Student: The target is dihydrofolate reductase from Actinomycetes: MRRVINSTYISLDGVVHEPQNWTFGYRSEDAAQHAQDLLFGADAIIMGRRTYEVFADSWPKMSDETGMADRMNTLPKYVASDTLTDPSWNNTTVSKVGDFPGMLRGLKEQPGQDIVQYGFGPLTGVLLREGLLDEMQLWLHPLFCGSPAPSDLIAHHAPEAKFHLADVRRYDSGVIILHYQPI

The starting binder is: MEEFKEEIRKMMKEAGPNLRKMLQGFLNYVSRLTDEELEELVAEYERRGAKSYRSVIMNVIQDNYPFVNNG

In silico complex, binder last:
């Protein structure tokens, strides 16, 4: 079965929201290579509507020195939304939120590479509750964002869940990627 | 290095709302850097093959795995 892998940026104080406001100081070539390896190891992307809006506004305009923009723009993209119609971003399929788990189970039973989700939000909570997430890669950034709103925190969307630690990797920027697999 | 920051501002005027948020976040970050730090950031991406300030800007955003979730 195909694996569903989540990749999420997180601060020491649990912030997952608006990473453009706090992550730019933590870039490194080895972390960028990990991101490339994750995307090129995937052959489908899943997302919620808000992630769709961000990605559809940005990825078609990205430089493509690494091939990541081409990959993001051409891979099958599956959006969970009750409101999005006629998505303009290339190769995008929309399913109603209530239908998305069944659709995703069907994808996982087909032959293929990994299925990737970026960021942590309501869809991630659904994947955890439905037993559809196979691995969560938390990019722990070495900062406190300080005074976050409750809705900025991973806790806002995370259900009760337990994880096995499958791997830990340290990167040149001080980022640590924690590879957690739901139990 | 005001020319680099001005390129970010130009791109923000052209961008849709979500890319504009990313560009604003990057502008805020580089505005806290010294000129020497910003020059080294630009030089890093030029060594990797970027041929313009616009290319540097988009590659930095791309490298930061920009990704948002549902606020």
């Amino acid at each position: 079965m195909r694996r569903v892998i989540n990749s999420t940026y997180i601060s020491l104080d649990g912030v997952v929201h608006e990473p453009q406001n706090w992550t730019f100081g933590y870039r490194s070539e080895d972390a960028a290579q990990h991101a490339q390896d994750l995307l090129f190891g995937a052959d489908a992307i899943i997302m919620g509507r808000r992630t769709y809006e961000v990605f559809a506004d940005s990825w078609p305009k990205m430089s493509d020195e690494t091939g990541m923009a081409d990959r993001m723009n051409t891979l099958p993209k599956y959006v969970a939304s009750d409101t999005l119609t006629d998505p303009s971003w290339n190769n995008t399929t929309v399913s109603k939120v209530g239908d998305f788990p069944g659709m995703l189970r069907g994808l996982k039973e087909q032959p293929g590479q990994d299925i990737v989700q970026y960021g942590f939000g309501p869809l991630t909570g659904v994947l955890l509750r439905e037993g559809l997430l196979d691995e969560m890669q938390l990019w722990l950034h070495p900062l406190f964002c300080g005074s976050p709103a409750p809705s900025d925190l991973i806790a806002h969307h995370a259900p009760e869940a337990k994880f096995h630690l499958a791997d830990v990797r340290r990167y040149d920027s001080g980022v640590i990627i924690l590879h957690y697999q739901p139990i | 290095m005001e020319e680099f920051k001005e390129e970010i501002r130009k791109m923000m005027k052209e961008a849709g709302p979500n890319l504009r948020k990313m560009l604003q976040g990057f502008l805020n970050y580089v505005s806290r850097l010294t000129d020497e730090e910003l020059e080294e950031l630009v030089a890093e991406y030029e060594r990797r093959g970027a041929k313009s300030y616009r290319s540097v800007i988009m590659n930095v955003i791309q490298d930061n795995y920009p990704f948002v979730n549902n606020g």

Tutor: Every structure and binding outcome here is a computed prediction, not a measurement.

Student: Does the binder mutation F67H bring about stronger binding than the starting design has?

Tutor: No, predicted binding is about the same. In binder helix 4, F67 only grazes target P19, F55 and Y118. Histidine hydrogen-bonds to target S7 and rests against T8, Y9, Y118 and W139. The added contacts bring no clear benefit, so the start remains the current lead.

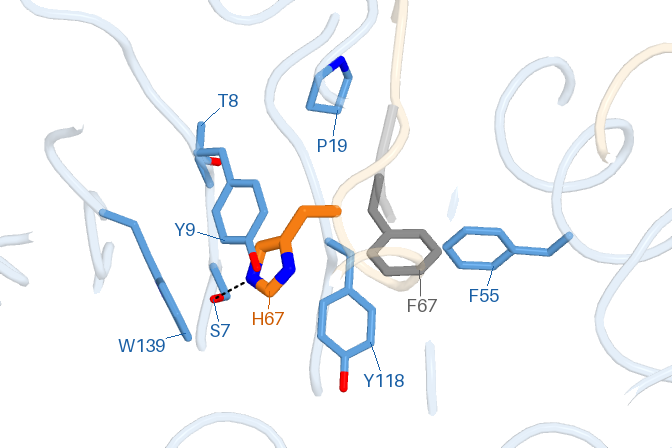
F67H near target S7, Y9, Y118 and W139, with the old side chain gray, the new one orange and target residues blue. Each close-up shows one of several predicted models, with close polar atoms joined by dashes; a bond that most other predictions lack is treated as absent in the text.

Student: Tell me what F26L does to affinity.

Tutor: It leaves predicted affinity essentially unchanged. Both side chains lie against target F24 from binder helix 2, suggesting that this hydrophobic contact needs no aromatic ring. The binder keeps F26.

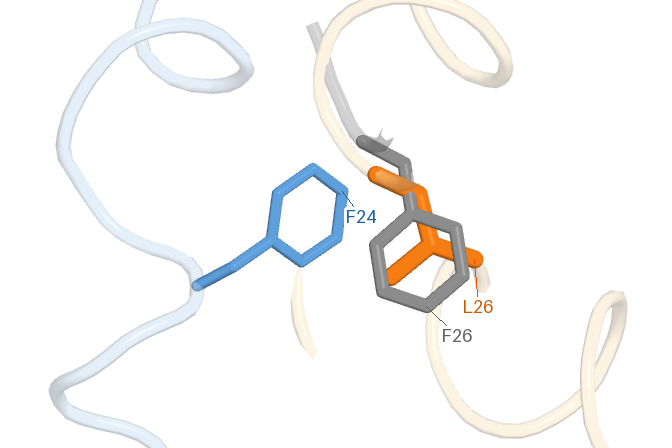
F26L beside target F24.

Student: Does N69G weaken or strengthen the binder's grip?

Tutor: It strengthens the predicted grip, and this variant becomes the current lead. N69, in the binder's tail, hydrogen-bonds to target T51. Glycine only brushes T51, F55 and Y118, while binder V68 gains contact with target P19. Glycine's small size and backbone freedom may let the tail settle better.

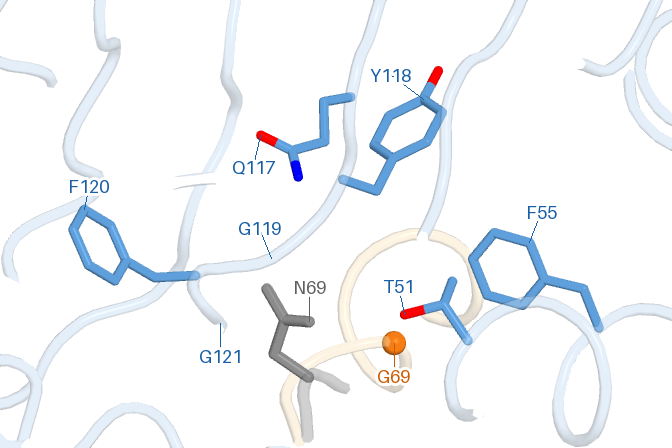
N69G among target T51, F55, Y118 and G119.

Student: True or false: the N64I variant would outperform the current lead.

Tutor: True, it is predicted to bind better, and it takes over as the current lead. In helix 4, asparagine touches target F24, whereas isoleucine reaches both F24 and R27. A nonpolar side chain probably suits that ring and arginine's hydrocarbon stem. Elsewhere, binder N70 and G71 gain backbone hydrogen bonds to target G121 and G119, though binder L19 loses its bond to D57.

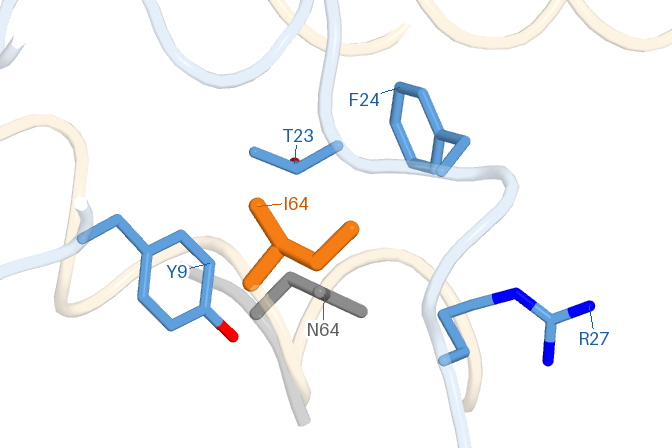
N64I with target Y9, T23, F24 and R27.

Student: Say whether K21H/G25L/F67W raises binding.

Tutor: It doesn't; predicted binding is flat, and none is kept. Binder H21 loses lysine's salt bridge to target E18 and its contact with Q20, which binder L25 now meets. Binder W67 adds hydrogen bonds to target S7, while binder N70 loses its bonds to T51 and G121. Gains and losses may cancel, but the individual effects cannot be separated.

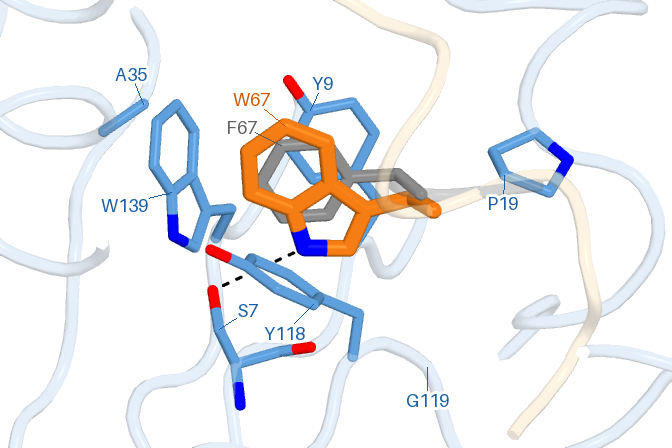
F67W with target S7, Y9, Y118 and W139.

Student: If we swap in N18H, does the binder hold on any differently?

Tutor: Not really; the modelled hold is much as before. Both helix 2 residues touch target V54, and histidine replaces a hydrogen bond to target D57 with simple contact. That bond seems dispensable, and N18 stays.

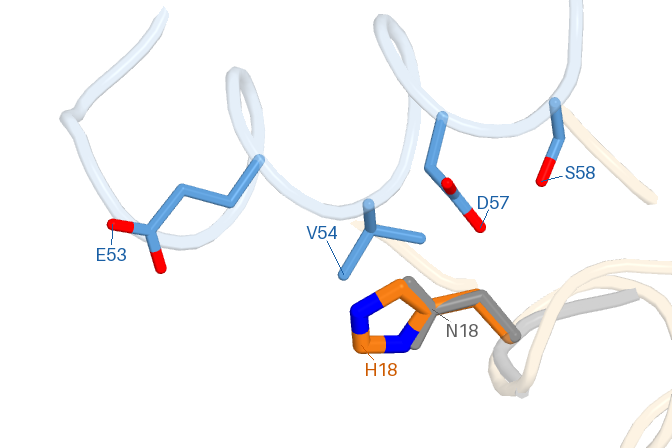
N18H near target V54 and D57.

Student: Does G16D give stronger binding than the current lead?

Tutor: No, predicted binding roughly matches it. The binder's loop glycine scarcely reaches target D57. Aspartate hydrogen-bonds to target S58 but puts a negative charge near the equally negative D57, which may offset the gain. G16 stays.

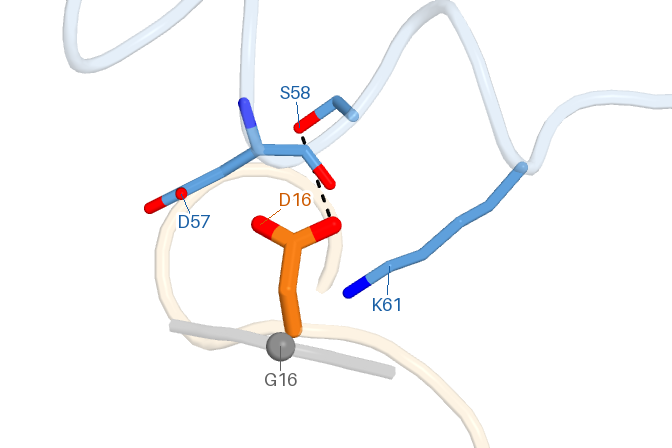
G16D near target D57, S58 and K61.

Student: What does Y65W do to affinity?

Tutor: It lowers predicted affinity, so it is dropped. In helix 4, tyrosine nestles among target V54, F55, S58, W59 and M62, hydrogen-bonding to S58. Tryptophan keeps that bond but loses V54, and binder I64 trades target R27 for Y9. The larger ring may shift how the helix sits.

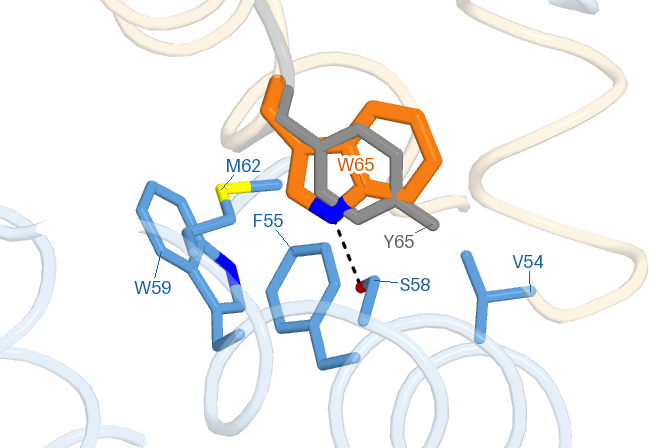
Y65W among target V54, F55, S58, W59 and M62.

Student: Would R48M weaken or strengthen the grip?

Tutor: Neither, the computed grip is essentially unchanged. R48, in binder helix 3, forms a salt bridge with target E29, while methionine finds no lasting partner. Salt bridges often yield little because their charges also interact well with water, which may apply here. R48 stays.

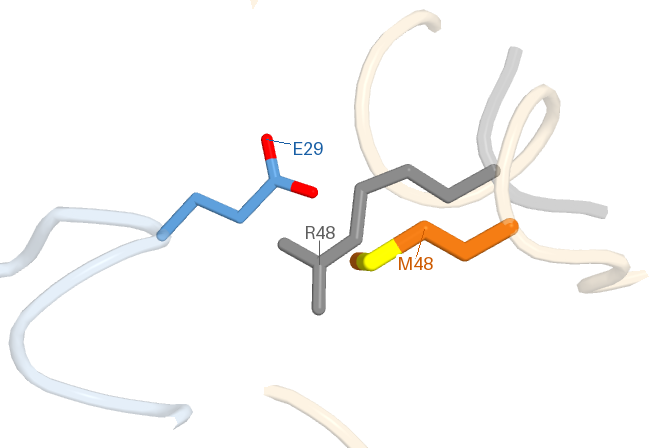
R48M beside target E29.

Student: True or false: Q62V/Y65A/F67H would outperform the current lead.

Tutor: True, in the prediction, and all three helix 4 mutations join the current lead. Binder V62 gives up glutamine's hydrogen bond to the target S63 backbone, keeps W59 and M62, and adds D64 and M68. Binder A65 retains only target W59 and M62. Binder H67 adds a hydrogen bond to target S7 and contact with Y118.

Smaller side chains may seat the helix better, but no single mutation can take the credit. F67H alone ties in the starting design, and the other two are never isolated.

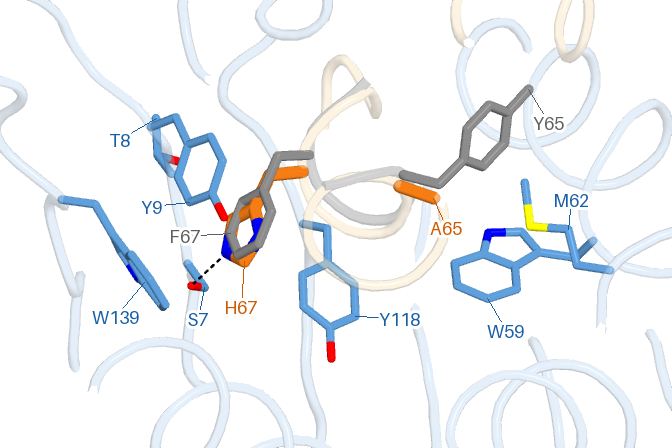
F67H and Y65A with target S7, Y9, W59, M62, Y118 and W139.

Student: Say whether L19I raises binding.

Tutor: It doesn't; modelled binding stays level. In helix 2, isoleucine keeps leucine's contact with target S58 and adds K61, but loses the backbone hydrogen bond to D57. Binder N18 picks up a bond to D57, perhaps compensating. L19 stays.

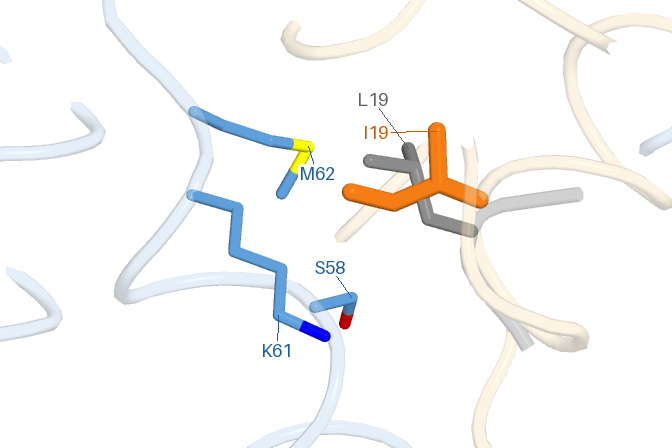
L19I near target S58, K61 and M62.

Student: With A50L swapped in, does the hold change?

Tutor: Not really, by the prediction. Either residue in this binder loop merely skims target E65, so the extra bulk seems to find little use. Binder D63 gains a salt bridge to target R27 without evident benefit, and A50 stays.

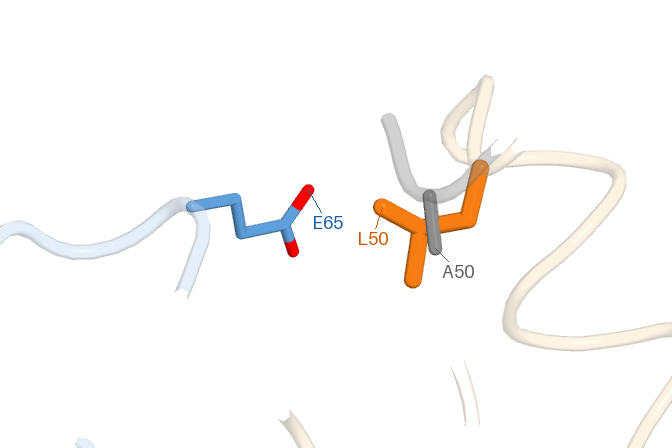
A50L beside target E65.

Student: Does I64M bring about stronger binding?

Tutor: No, it is expected to match the current lead, which keeps I64. Isoleucine touches target Y9, Q20, F24 and R27, while methionine touches P19, Q20 and F24. The site appears to accept either nonpolar shape against F24.

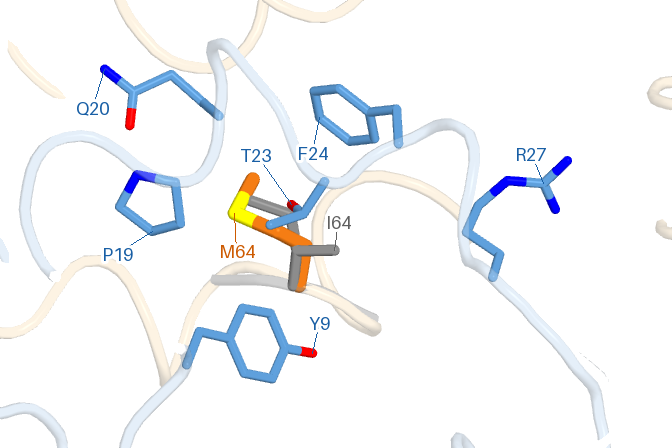
I64M among target Y9, P19, Q20, F24 and R27.

Student: Tell me what I64H does to affinity.

Tutor: It lowers predicted affinity and is not kept. Histidine still meets target F24 and R27 and hydrogen-bonds to T23, but loses Y9 and Q20. Together with asparagine and methionine, this suggests that nonpolar contact is worth more at binder position 64 than a hydrogen bond.

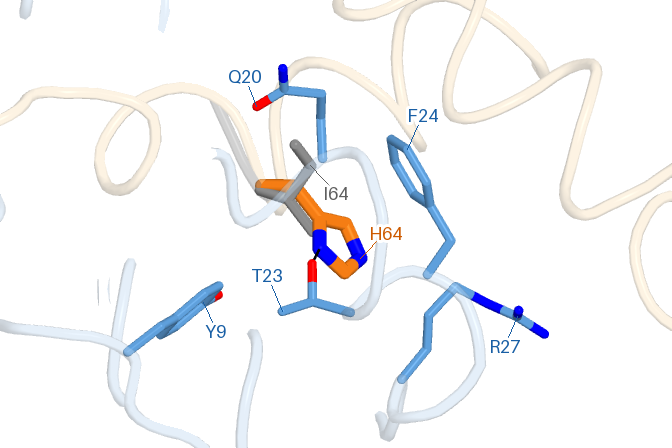
I64H among target Y9, Q20, T23, F24 and R27.

Student: Does I64N/G69D/G71D weaken or strengthen the grip?

Tutor: It weakens the predicted grip greatly, so the current lead stands. Binder N64 keeps target F24 and bonds to T23 but loses Y9, Q20 and R27. Binder D69 gains hydrogen bonds and a salt bridge to target R50, yet sits near the negative E18. Binder D71 bonds to the backbone of target R49 and R50, replacing glycine's backbone bonds to G48, T51, Q117 and Y118.

The earlier N64I result suggests that asparagine causes part of the loss. Charge repulsion and a displaced tail may add to it, though neither aspartate is tried alone.

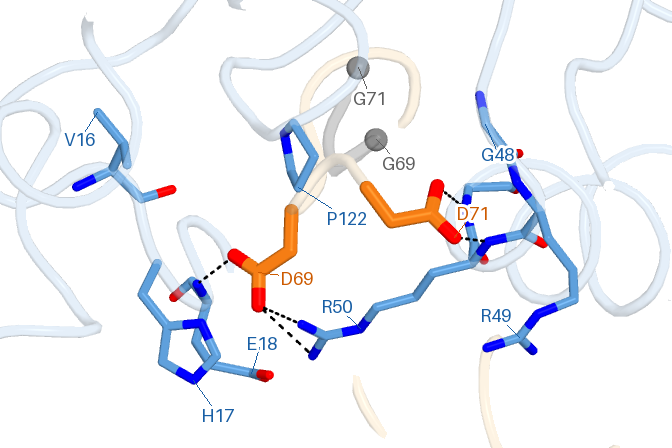
G71D and G69D near target H17, E18, G48, R49, R50 and T51, with the old binder laid onto the new pose.

Student: True or false: the V62F variant would outperform the current lead.

Tutor: False, it is predicted to underperform, and V62 stays. Phenylalanine keeps target W59, M62 and D64 but exchanges M68 for A69. Binder M22 and M58 lose their contacts with target M62 and S63, respectively, so the ring may be too bulky for close seating.

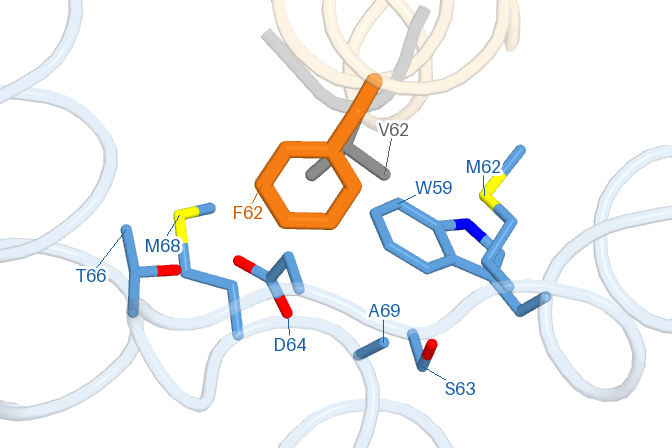
V62F among target W59, M62, D64, M68 and A69.

Student: Say whether Y29I raises binding.

Tutor: It doesn't; it lowers predicted binding, and Y29 stays. Both residues meet target F24 and G25 from helix 2, so the local contacts don't explain the drop. Farther along that helix, binder L19 loses target D57 and S58, which may reflect a wider shift.

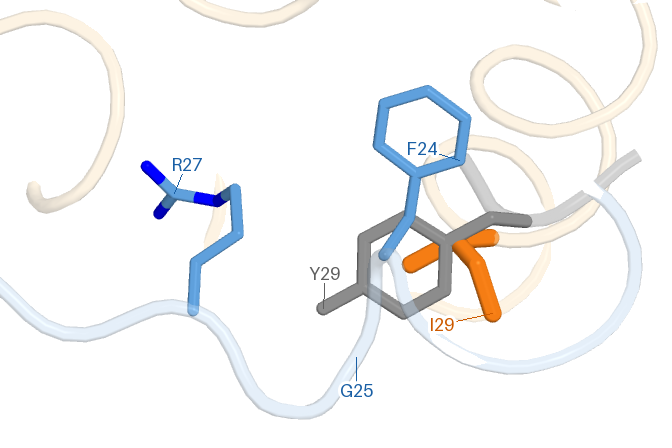
Y29I near target F24, G25 and R27.

Student: Which variant is best overall?

Tutor: The one carrying Q62V/N64I/Y65A/F67H/N69G. It is predicted to bind far better than the start, with a confidently modelled interface. Its sequence is: MEEFKEEIRKMMKEAGPNLRKMLQGFLNYVSRLTDEELEELVAEYERRGAKSYRSVIMNVIVDIAPHVGNG

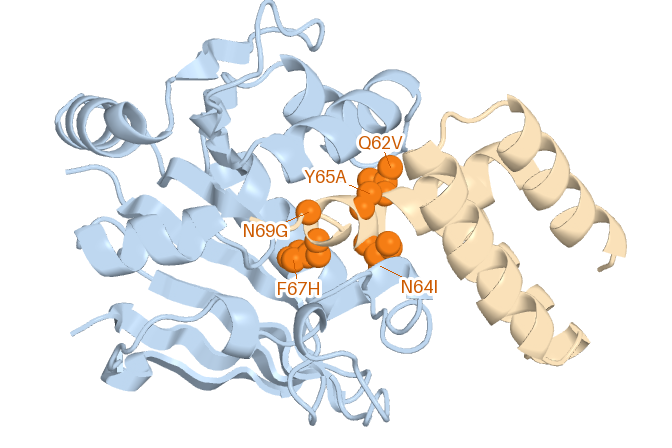
The whole final complex, with the target pale blue, the binder pale orange and side chains that differ from the start as orange spheres.

Student: What does this target want from a binder?

Tutor: The predictions favor an interface carried by binder helix 4 and its tail. Position 64 does best with a nonpolar side chain, isoleucine or methionine, against target F24, which binder F26, Y29, V60 and I61 also surround. Compact V62 and A65 against target W59 and M62 are favored as a set with binder H67, which reaches target S7 and Y118. In the tail, glycine is favored at 69, while the backbones of N70 and G71 hydrogen-bond to the target around T51 and Q117 to G121.

The predictions disfavor asparagine or histidine at binder position 64, phenylalanine at 62, tryptophan at 65 and isoleucine at 29. Aspartates at 69 and 71 are suspect, though seen only in combination. The mutations tried at 16, 18, 19, 26, 48 and 50 make little difference. Overall, nonpolar fit and an uncrowded tail appear to do more for predicted binding than extra side-chain hydrogen bonds or salt bridges.